Designing a nanobody against an AMP-binding enzyme

The target is an AMP-binding enzyme from Pseudomonadota, possibly a single domain of it.

Target sequence: IGRPISNTRIYILDGHGSPVPIGARGEIYIGGAGVARGYLNRPDLTAERFVKDPFNDAPDARMYRTGDLGRWRADGTIEFLGRNDFQVKIRGFRIELGEIEARLAAHPFVRDVVVMAREDAAGDKRLVAYYTAREDAGETAPGAEGLRAHIVAALPDYMAPSAFVCLDRLPLTPNGKLDRKALPAPDDADYA

Starting nanobody, numbered sequentially along the chain: DVQLVESGGGLVQPGGSLRLSCAASGDTSNIALMGWYRQAPGKQRELVATITYRGSTLYADSVKGRFTISRDNAKNTVYLQMNSLRPEDTAVYYCNALKLISYYTLKEYWGQGTLVTVSS

Computed backbone of the complex, before any changes:
């Protein structure tokens, strides 16, 4: 039987060090006051992998940078991402999908988001963002152009999705994983 | 639950090599970090090496350049190739795995240990 480790937390962070929302990709960190003292039992190993834990008030709190990628499932569990399933190449650019997802998740209207590459009818890869709306946003839906403007305010133009599809909920398998096969193709109204 | 089974320990002369293996079985989903720790008689257990799911490694200074950790995710197995062994490497070596469940829930698993003795 596995042993729970007290005073530990799992963070999934974007490239700016901010927590990602459910469904967004990020880098997995292991934090909590006990990590430096209990889990690894080597406080002198404060090398390149142990950084300050900004989410924990304990005075010597550290978090371990795993280098693994993941995202939160709707049931609060973690989906691990393999090598290369987090980046895509579109028209010669290597695109970090997690950066796009994190930027969109920062929009007041957006609750959940996933970004993927889809082939259009001509066979060209296009970025498509699938998102759910926050119930408490209190503002008019921004539309595809509004979400695109939000993206390009912080990210290069080539990272902006071509289409933004609003769903009532992200489709999940019975295991709580994102069901990519259930994501609909964008229609004309979804394009920016 | 996860079970960890080590193998590959034994007696070896200084300068020799051994390869340790640790196979994980049971519910092995979400095992992010695997690694090796060792405990010499009368000493505290210490980290030797860790490896993440995507292959990022961390080594104790005392073994850098001599030990190499690797991982086969399809077999849920981690390996420790130990070269240029010294008498001070004599210890029981334990496999460790961290299973990441949710924001507050992380489980740790240990193997039974395998003895490595380095002596002439």
């Amino acid at each position: 039987i596995g042993r729970p480790i007290s005073n530990t937390r799992i963070y999934i962070l974007d490239g700016h060090g901010s927590p990602v929302p459910i469904g967004a990709r990020g880098e997995i960190y292991i934090g909590g006051a006990g990590v430096a003292r209990g889990y690894l039992n080597r406080p002198d190993l404060t090398a390149e992998r142990f950084v300050k834990d900004p989410f924990n008030d304990a005075p010597d709190a550290r978090m371990y940078r795993t280098g693994d990628l993941g995202r939160w499932r709707a049931d609060g569990t973690i989906e691990f991402l393999g090598r290369n399933d987090f980046q895509v190449k579109i028209r010669g650019f290597r695109i970090e999908l997690g950066e796009i997802e994190a930027r969109l998740a920062a929009h007041p209207f957006v609750r959940d988001v996933v970004v993927m590459a889809r082939e259009d009818a001509a066979g060209d890869k296009r970025l498509v963002a699938y998102y759910t709306a926050r119930e408490d946003a209190g503002e008019t839906a921004p539309g595809a152009e509004g979400l695109r403007a939000h993206i390009v305010a912080a990210l290069p133009d080539y990272m902006a999705p071509s289409a933004f599809v609003c769903l009532d909920r992200l489709p999940l398998t019975p295991n709580g994983k994102l069901d990519r096969k259930a994501l609909p193709a964008p229609d004309d109204a979804d394009y920016a | 639950d996860v079970q960890l089974v080590e193998s590959g320990g034994g007696l070896v002369q200084p300068g020799g090599s051994l390869r340790l293996s640790c196979a994980a079985s049971g519910d092995t989903s979400n095992i992010a970090l695997m690694g090796w720790y060792r405990q010499a008689p009368g000493k505290q257990r210490e980290l030797v090496a860790t490896i993440t799911y995507r292959g990022s490694t961390l080594y104790a200074d005392s073994v850098k350049g001599r030990f190499t950790i690797s991982r086969d995710n399809a077999k849920n197995t981690v390996y420790l190739q130990m070269n240029s062994l010294r008498p001070e490497d004599t210890a029981v070596y334990y496999c460790n795995a961290l299973k990441l469940i949710s924001y507050y829930t992380l489980k740790e698993y240990w193997g039974q240990g395998t003895l490595v003795t380095v002596s002439s």

The structures and the effects on binding described here all come from computation, not experiment.

Is predicted binding enhanced by the binder edits L100D and Y109F?

Result: No, diminished. The design cannot be placed reliably on the target. In the starting binder, L100 of CDR3 lies against the target's hydrophobic I10, I30 and F80, and Y109 against target I1 and G2. Burying a charged aspartate among greasy side chains is a likelier cause than losing a tyrosine hydroxyl, but the edits are not separated.

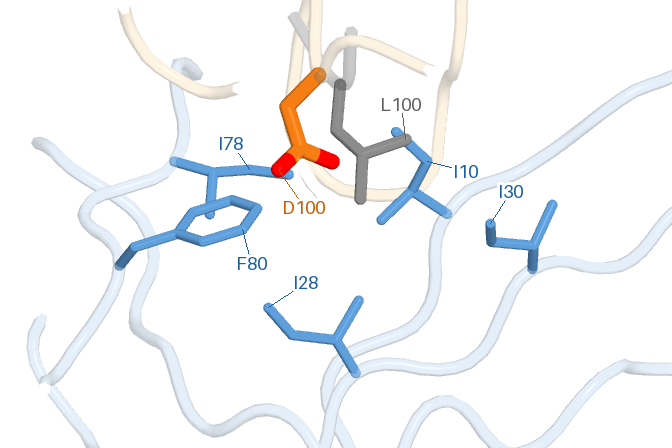
L100D laid onto the starting pose near target I10, I30 and F80, with the old side chain gray, the new one orange and target residues blue. Dashes in these pictures mark polar contacts in a single prediction; the description keeps to bonds found in a majority of the models.

Good or bad for predicted binding: E108P in CDR3?

Result: Bad. The binding position is again uncertain. Binder E108 has a salt bridge and a backbone hydrogen bond with target R3, and rests against target I5. Proline has neither a charge nor a backbone NH, and it constrains the loop, so it probably cannot sustain this pairing.

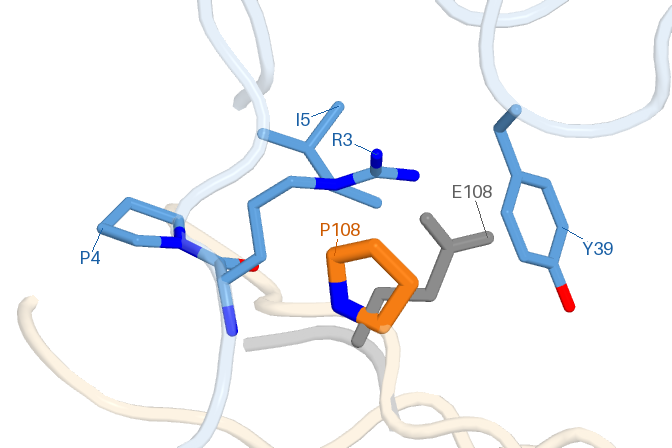
E108P laid onto the starting pose near target R3, P4 and I5.

What happens to predicted affinity when I101F and S102W enter CDR3?

Result: Affinity falls. No dependable model of the complex emerges. Binder I101 only grazes target I10 and G76 to I78, while S102 brushes target I10, W72 and G76. Light contact need not mean spare room: the aromatic rings may crowd the target or reshape the loop. The starting binder remains the running best.

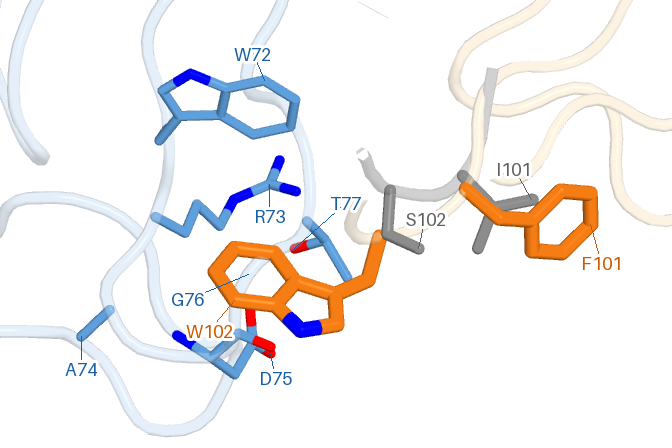
I101F and S102W laid onto the starting pose near target W72, G76 and T77.

Do R54F and K107R leave the binder's predicted affinity intact?

Result: Affinity actually increases. In CDR2, binder R54 lies against target D68 and L69. F54 keeps the backbone hydrogen bond to D68 and spreads across target D68, F80, L81, G82 and R83, a stretch that plausibly suits a flat ring. In CDR3, K107 only skims target G2, R3 and P4, whereas R107 settles against them and hydrogen-bonds to the G2 backbone. Either edit could supply the gain, and both join the running best.

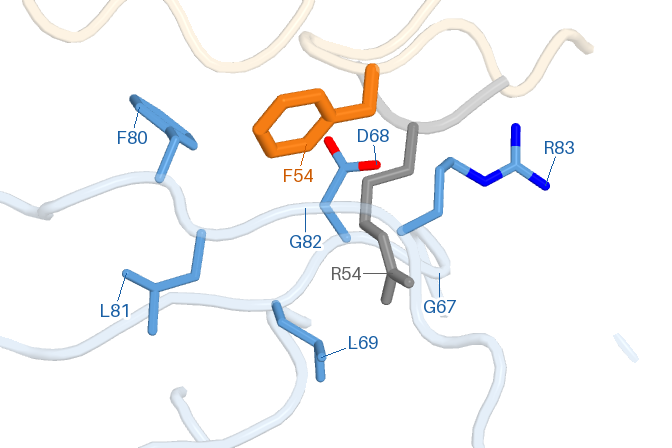
R54F beside target D68, F80, L81, G82 and R83.

Is predicted binding enhanced by Y103I in CDR3?

Result: No, diminished. Binder Y103 touches target I22, W72 and G76 and hydrogen-bonds to the backbone of target R73 and A74. Isoleucine retains W72 and G76, including a backbone hydrogen bond with the latter, but loses the rest. Its shorter reach and lack of a hydroxyl probably account for the drop in this setting.

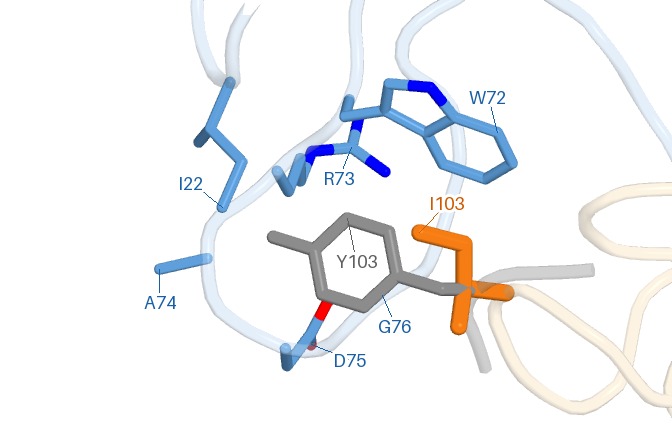
Y103I beside target I22, W72, R73, A74 and G76.

Good or bad for predicted binding: T57Y with E108W?

Result: Bad. The modelled placement becomes unreliable. In the running best, T57 of CDR2 hydrogen-bonds through its backbone to target R49, and E108 pairs with the backbone of target R3 and touches I5. Larger rings could disturb either backbone contact, and tryptophan also removes a negative charge near R3. Neither edit can be blamed alone.

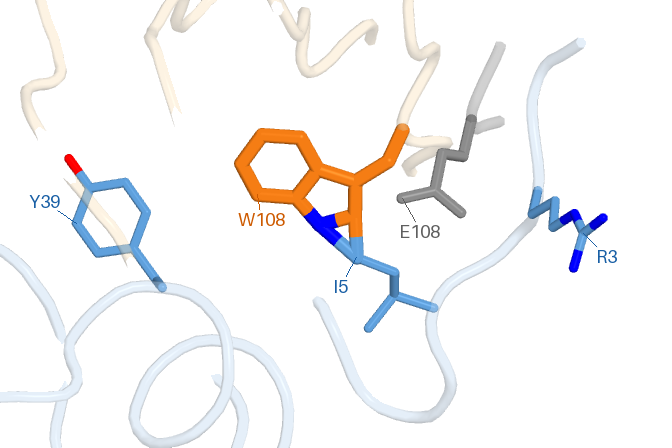
E108W near target R3, I5 and Y39.

What happens to predicted affinity when A32V is introduced into CDR1?

Result: Affinity rises. Both alanine and valine touch target F80, but valine's extra methyl groups likely fill the space beside this hydrophobic strand residue more snugly. Elsewhere, binder Y37, L58 and D61 gain contact with target Y39, Y64 and D44, respectively, so the benefit may not be purely local. A32V is carried forward.

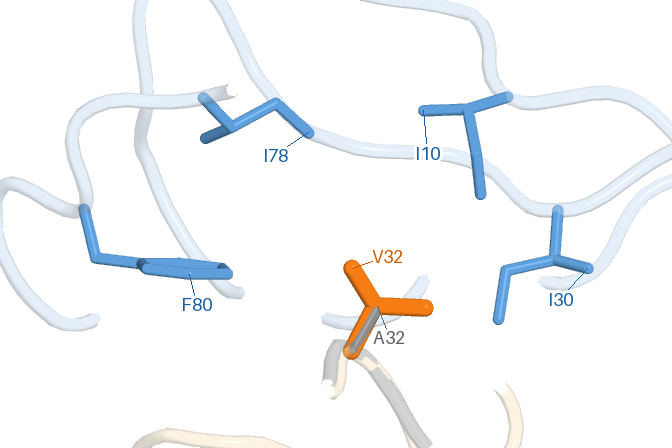
A32V beside target I10, I30, I78 and F80.

Do S56N and L106A leave predicted affinity intact?

Result: Affinity actually increases. In CDR2, binder S56 hydrogen-bonds to the backbone of target T66. The longer asparagine, both a donor and an acceptor, keeps that bond and adds others to target D68, R83 and the G67 backbone.

In CDR3, the smaller A106 still touches target T8 and I10 but leaves R9, and its backbone partner shifts from target I5 to T8. Binder Y104 gains a backbone pairing with target I10, and binder V32 now reaches I10 too. The richer polar network or the resettled loop could be responsible, and both edits enter the running best.

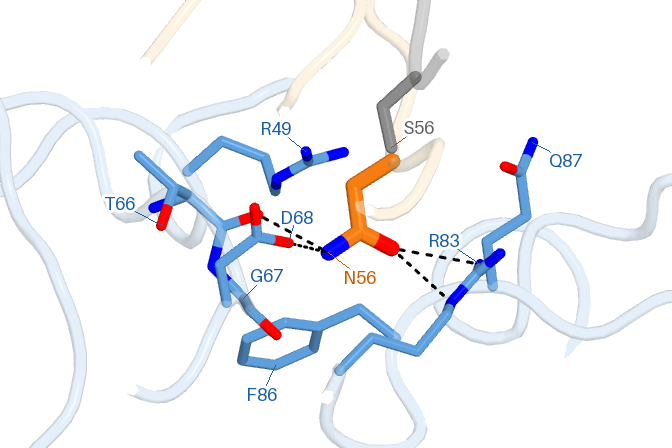
S56N beside target T66, G67, D68 and R83.

Is predicted binding enhanced by Y53F and T57N in CDR2?

Result: No, essentially unaltered. Binder F53 keeps the tyrosine's contact with target F80 and its backbone hydrogen bond to target D68, suggesting that the hydroxyl is dispensable. N57 loses the backbone bond to target R49 and barely reaches it, with no evident net cost. Neither edit is kept.

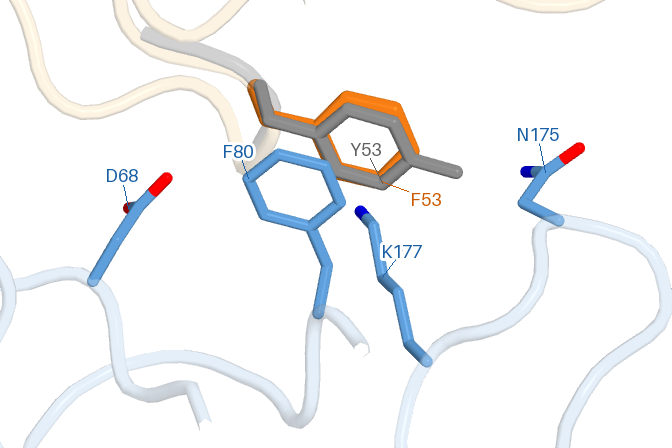
Y53F beside target D68 and F80.

Good or bad for predicted binding: L33F with Y103S?

Result: Bad, by a wide margin. In CDR1, binder F33 touches target I30 as leucine does. Serine at 103, however, gives up target I22 and the hydrogen bonds to R73 and A74, and hardly reaches W72 and G76. Binder V32 also loses target I10, and binder E108 loses a salt bridge with target R37. Uncovering W72 is a plausible cost, though L33F may contribute.

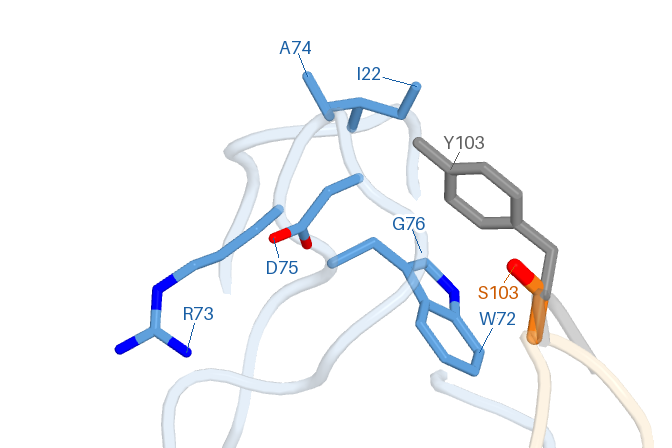
Y103S beside target I22, W72, R73, A74 and G76.

What happens to predicted affinity when N30Y and T105W are introduced?

Result: Affinity holds steady. In CDR1, binder Y30 stays against target T77 and trades asparagine's hydrogen bond to the target I78 backbone for one to target R73. In CDR3, W105 leans on target R9, where threonine makes a hydrogen bond. These exchanges seem to balance, and the running best is unchanged.

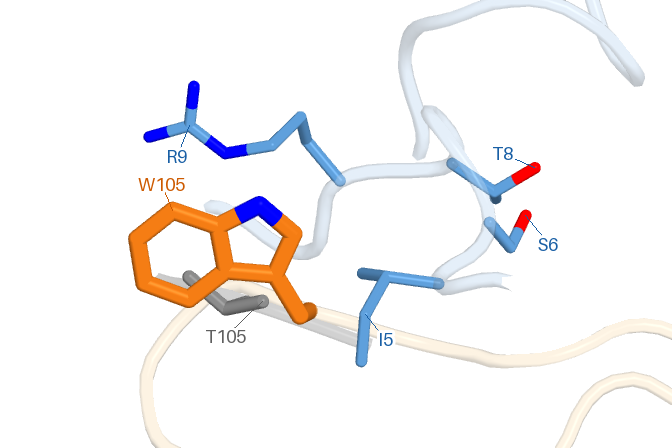
T105W beside target T8 and R9.

Does L33F on its own leave predicted affinity intact?

Result: No, affinity drops. Binder L33 touches target I30, and phenylalanine here reaches target V35 and Y64 as well. The added contacts do not explain the loss, although the rigid ring may fit awkwardly. The drop is smaller than with Y103S alongside, which suggests that serine carries a cost of its own.

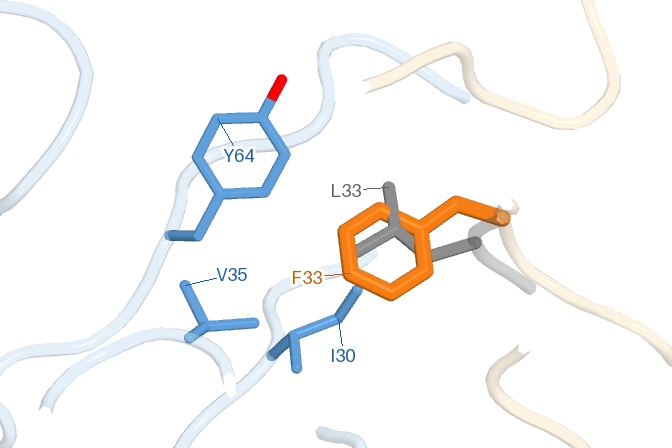
L33F beside target I30, V35 and Y64.

Is predicted binding enhanced by Y53N and T57S?

Result: No, diminished. Binder N53 and S57 preserve the backbone hydrogen bonds to target D68 and R49, respectively, but the small, polar asparagine no longer covers target F80. Since phenylalanine at 53 is tolerated, the missing ring is the likelier cause, although this design does not isolate it.

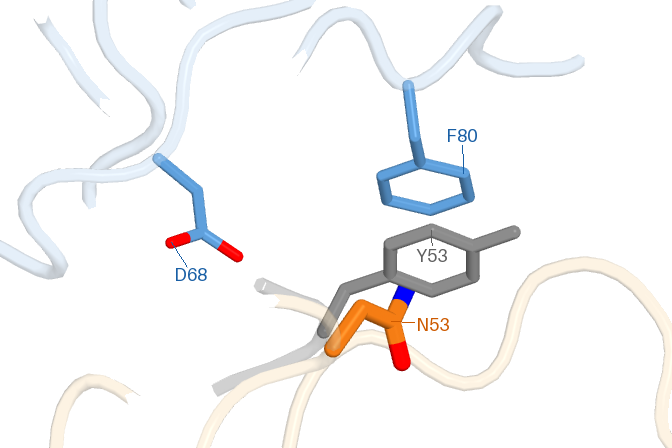
Y53N beside target D68 and F80.

Good or bad for predicted binding: T57S with L100I?

Result: Neither good nor bad. Binder S57 again keeps its backbone bond to target R49. I100 retains leucine's contacts with target I10, W72 and I78 while losing T77, so this hydrophobic patch appears to accept either isomer. The tolerance of T57S here points further toward Y53N as the previous design's weakness. Neither edit is carried forward.

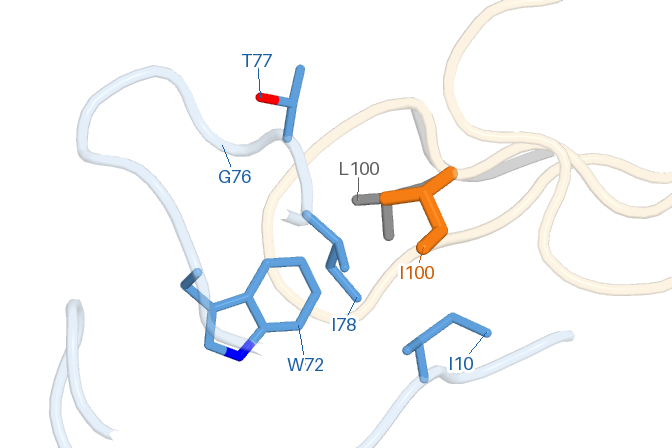
L100I beside target I10, W72, T77 and I78.

What happens to predicted affinity when N30Q and Y103I are introduced?

Result: Affinity rises. Binder Q30, like asparagine, touches target T77 and hydrogen-bonds to the target I78 backbone. I103 keeps target W72 but gives up I22, G76 and the bonds to R73 and A74. The contacts do not explain the gain. Y103I alone is unfavorable in an earlier binder, so the longer glutamine or the intervening A32V, S56N and L106A may change how it fits. Both edits are kept.

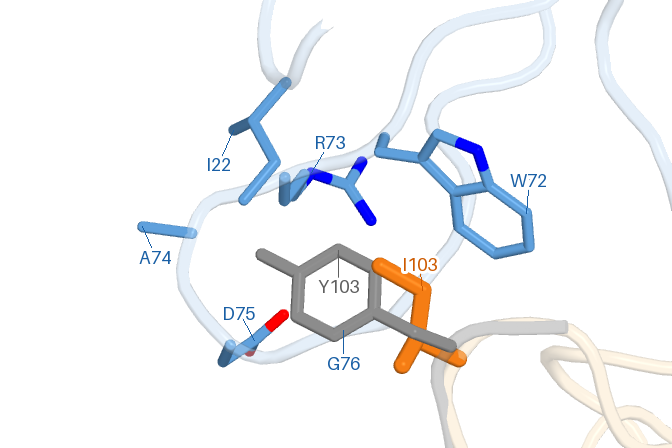
Y103I beside target I22, W72, R73, A74 and G76.

This last design is the overall best. It carries N30Q, A32V, R54F, S56N, Y103I, L106A and K107R, has a confidently modelled interface, and is predicted to bind far better than the starting nanobody.

Final sequence: DVQLVESGGGLVQPGGSLRLSCAASGDTSQIVLMGWYRQAPGKQRELVATITYFGNTLYADSVKGRFTISRDNAKNTVYLQMNSLRPEDTAVYYCNALKLISIYTAREYWGQGTLVTVSS

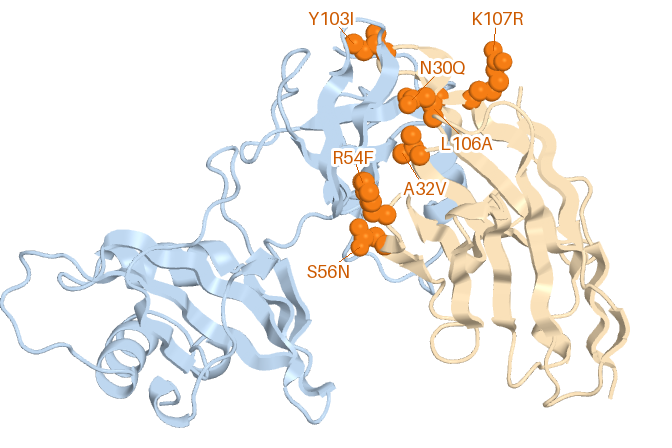
The final complex, with the target pale blue, the binder pale orange and side chains that differ from the start as orange spheres.

The predictions favor hydrophobic cover for the target's I10, I30, W72, I78 and F80. On the binder, that means valine at 32, leucine at 33, an aromatic ring at 53, and leucine or isoleucine at 100. Position 103 appears to need a substantial side chain against target W72, with the choice of tyrosine or isoleucine depending on the rest of the binder.

Around target D68, the favored designs combine backbone hydrogen bonds from binder 53 and 54 with phenylalanine at 54 and a hydrogen-bonding asparagine at 56. They also pair the CDR3 backbone with the target's T8 to I10 strand, with a small alanine at 106. Glutamine at binder 30 reaches the target I78 backbone, and glutamate at 108 meets target R37. Several of these choices are supported only in pairs, including R107, which has no clear contact in the final model.

The predictions argue against phenylalanine at binder 33 and proline at 108. Less certainly, since the edits come with partners, they disfavor a charge at 100, small polar residues at 53 or 103, and large rings at 101 and 102 or at 57 and 108.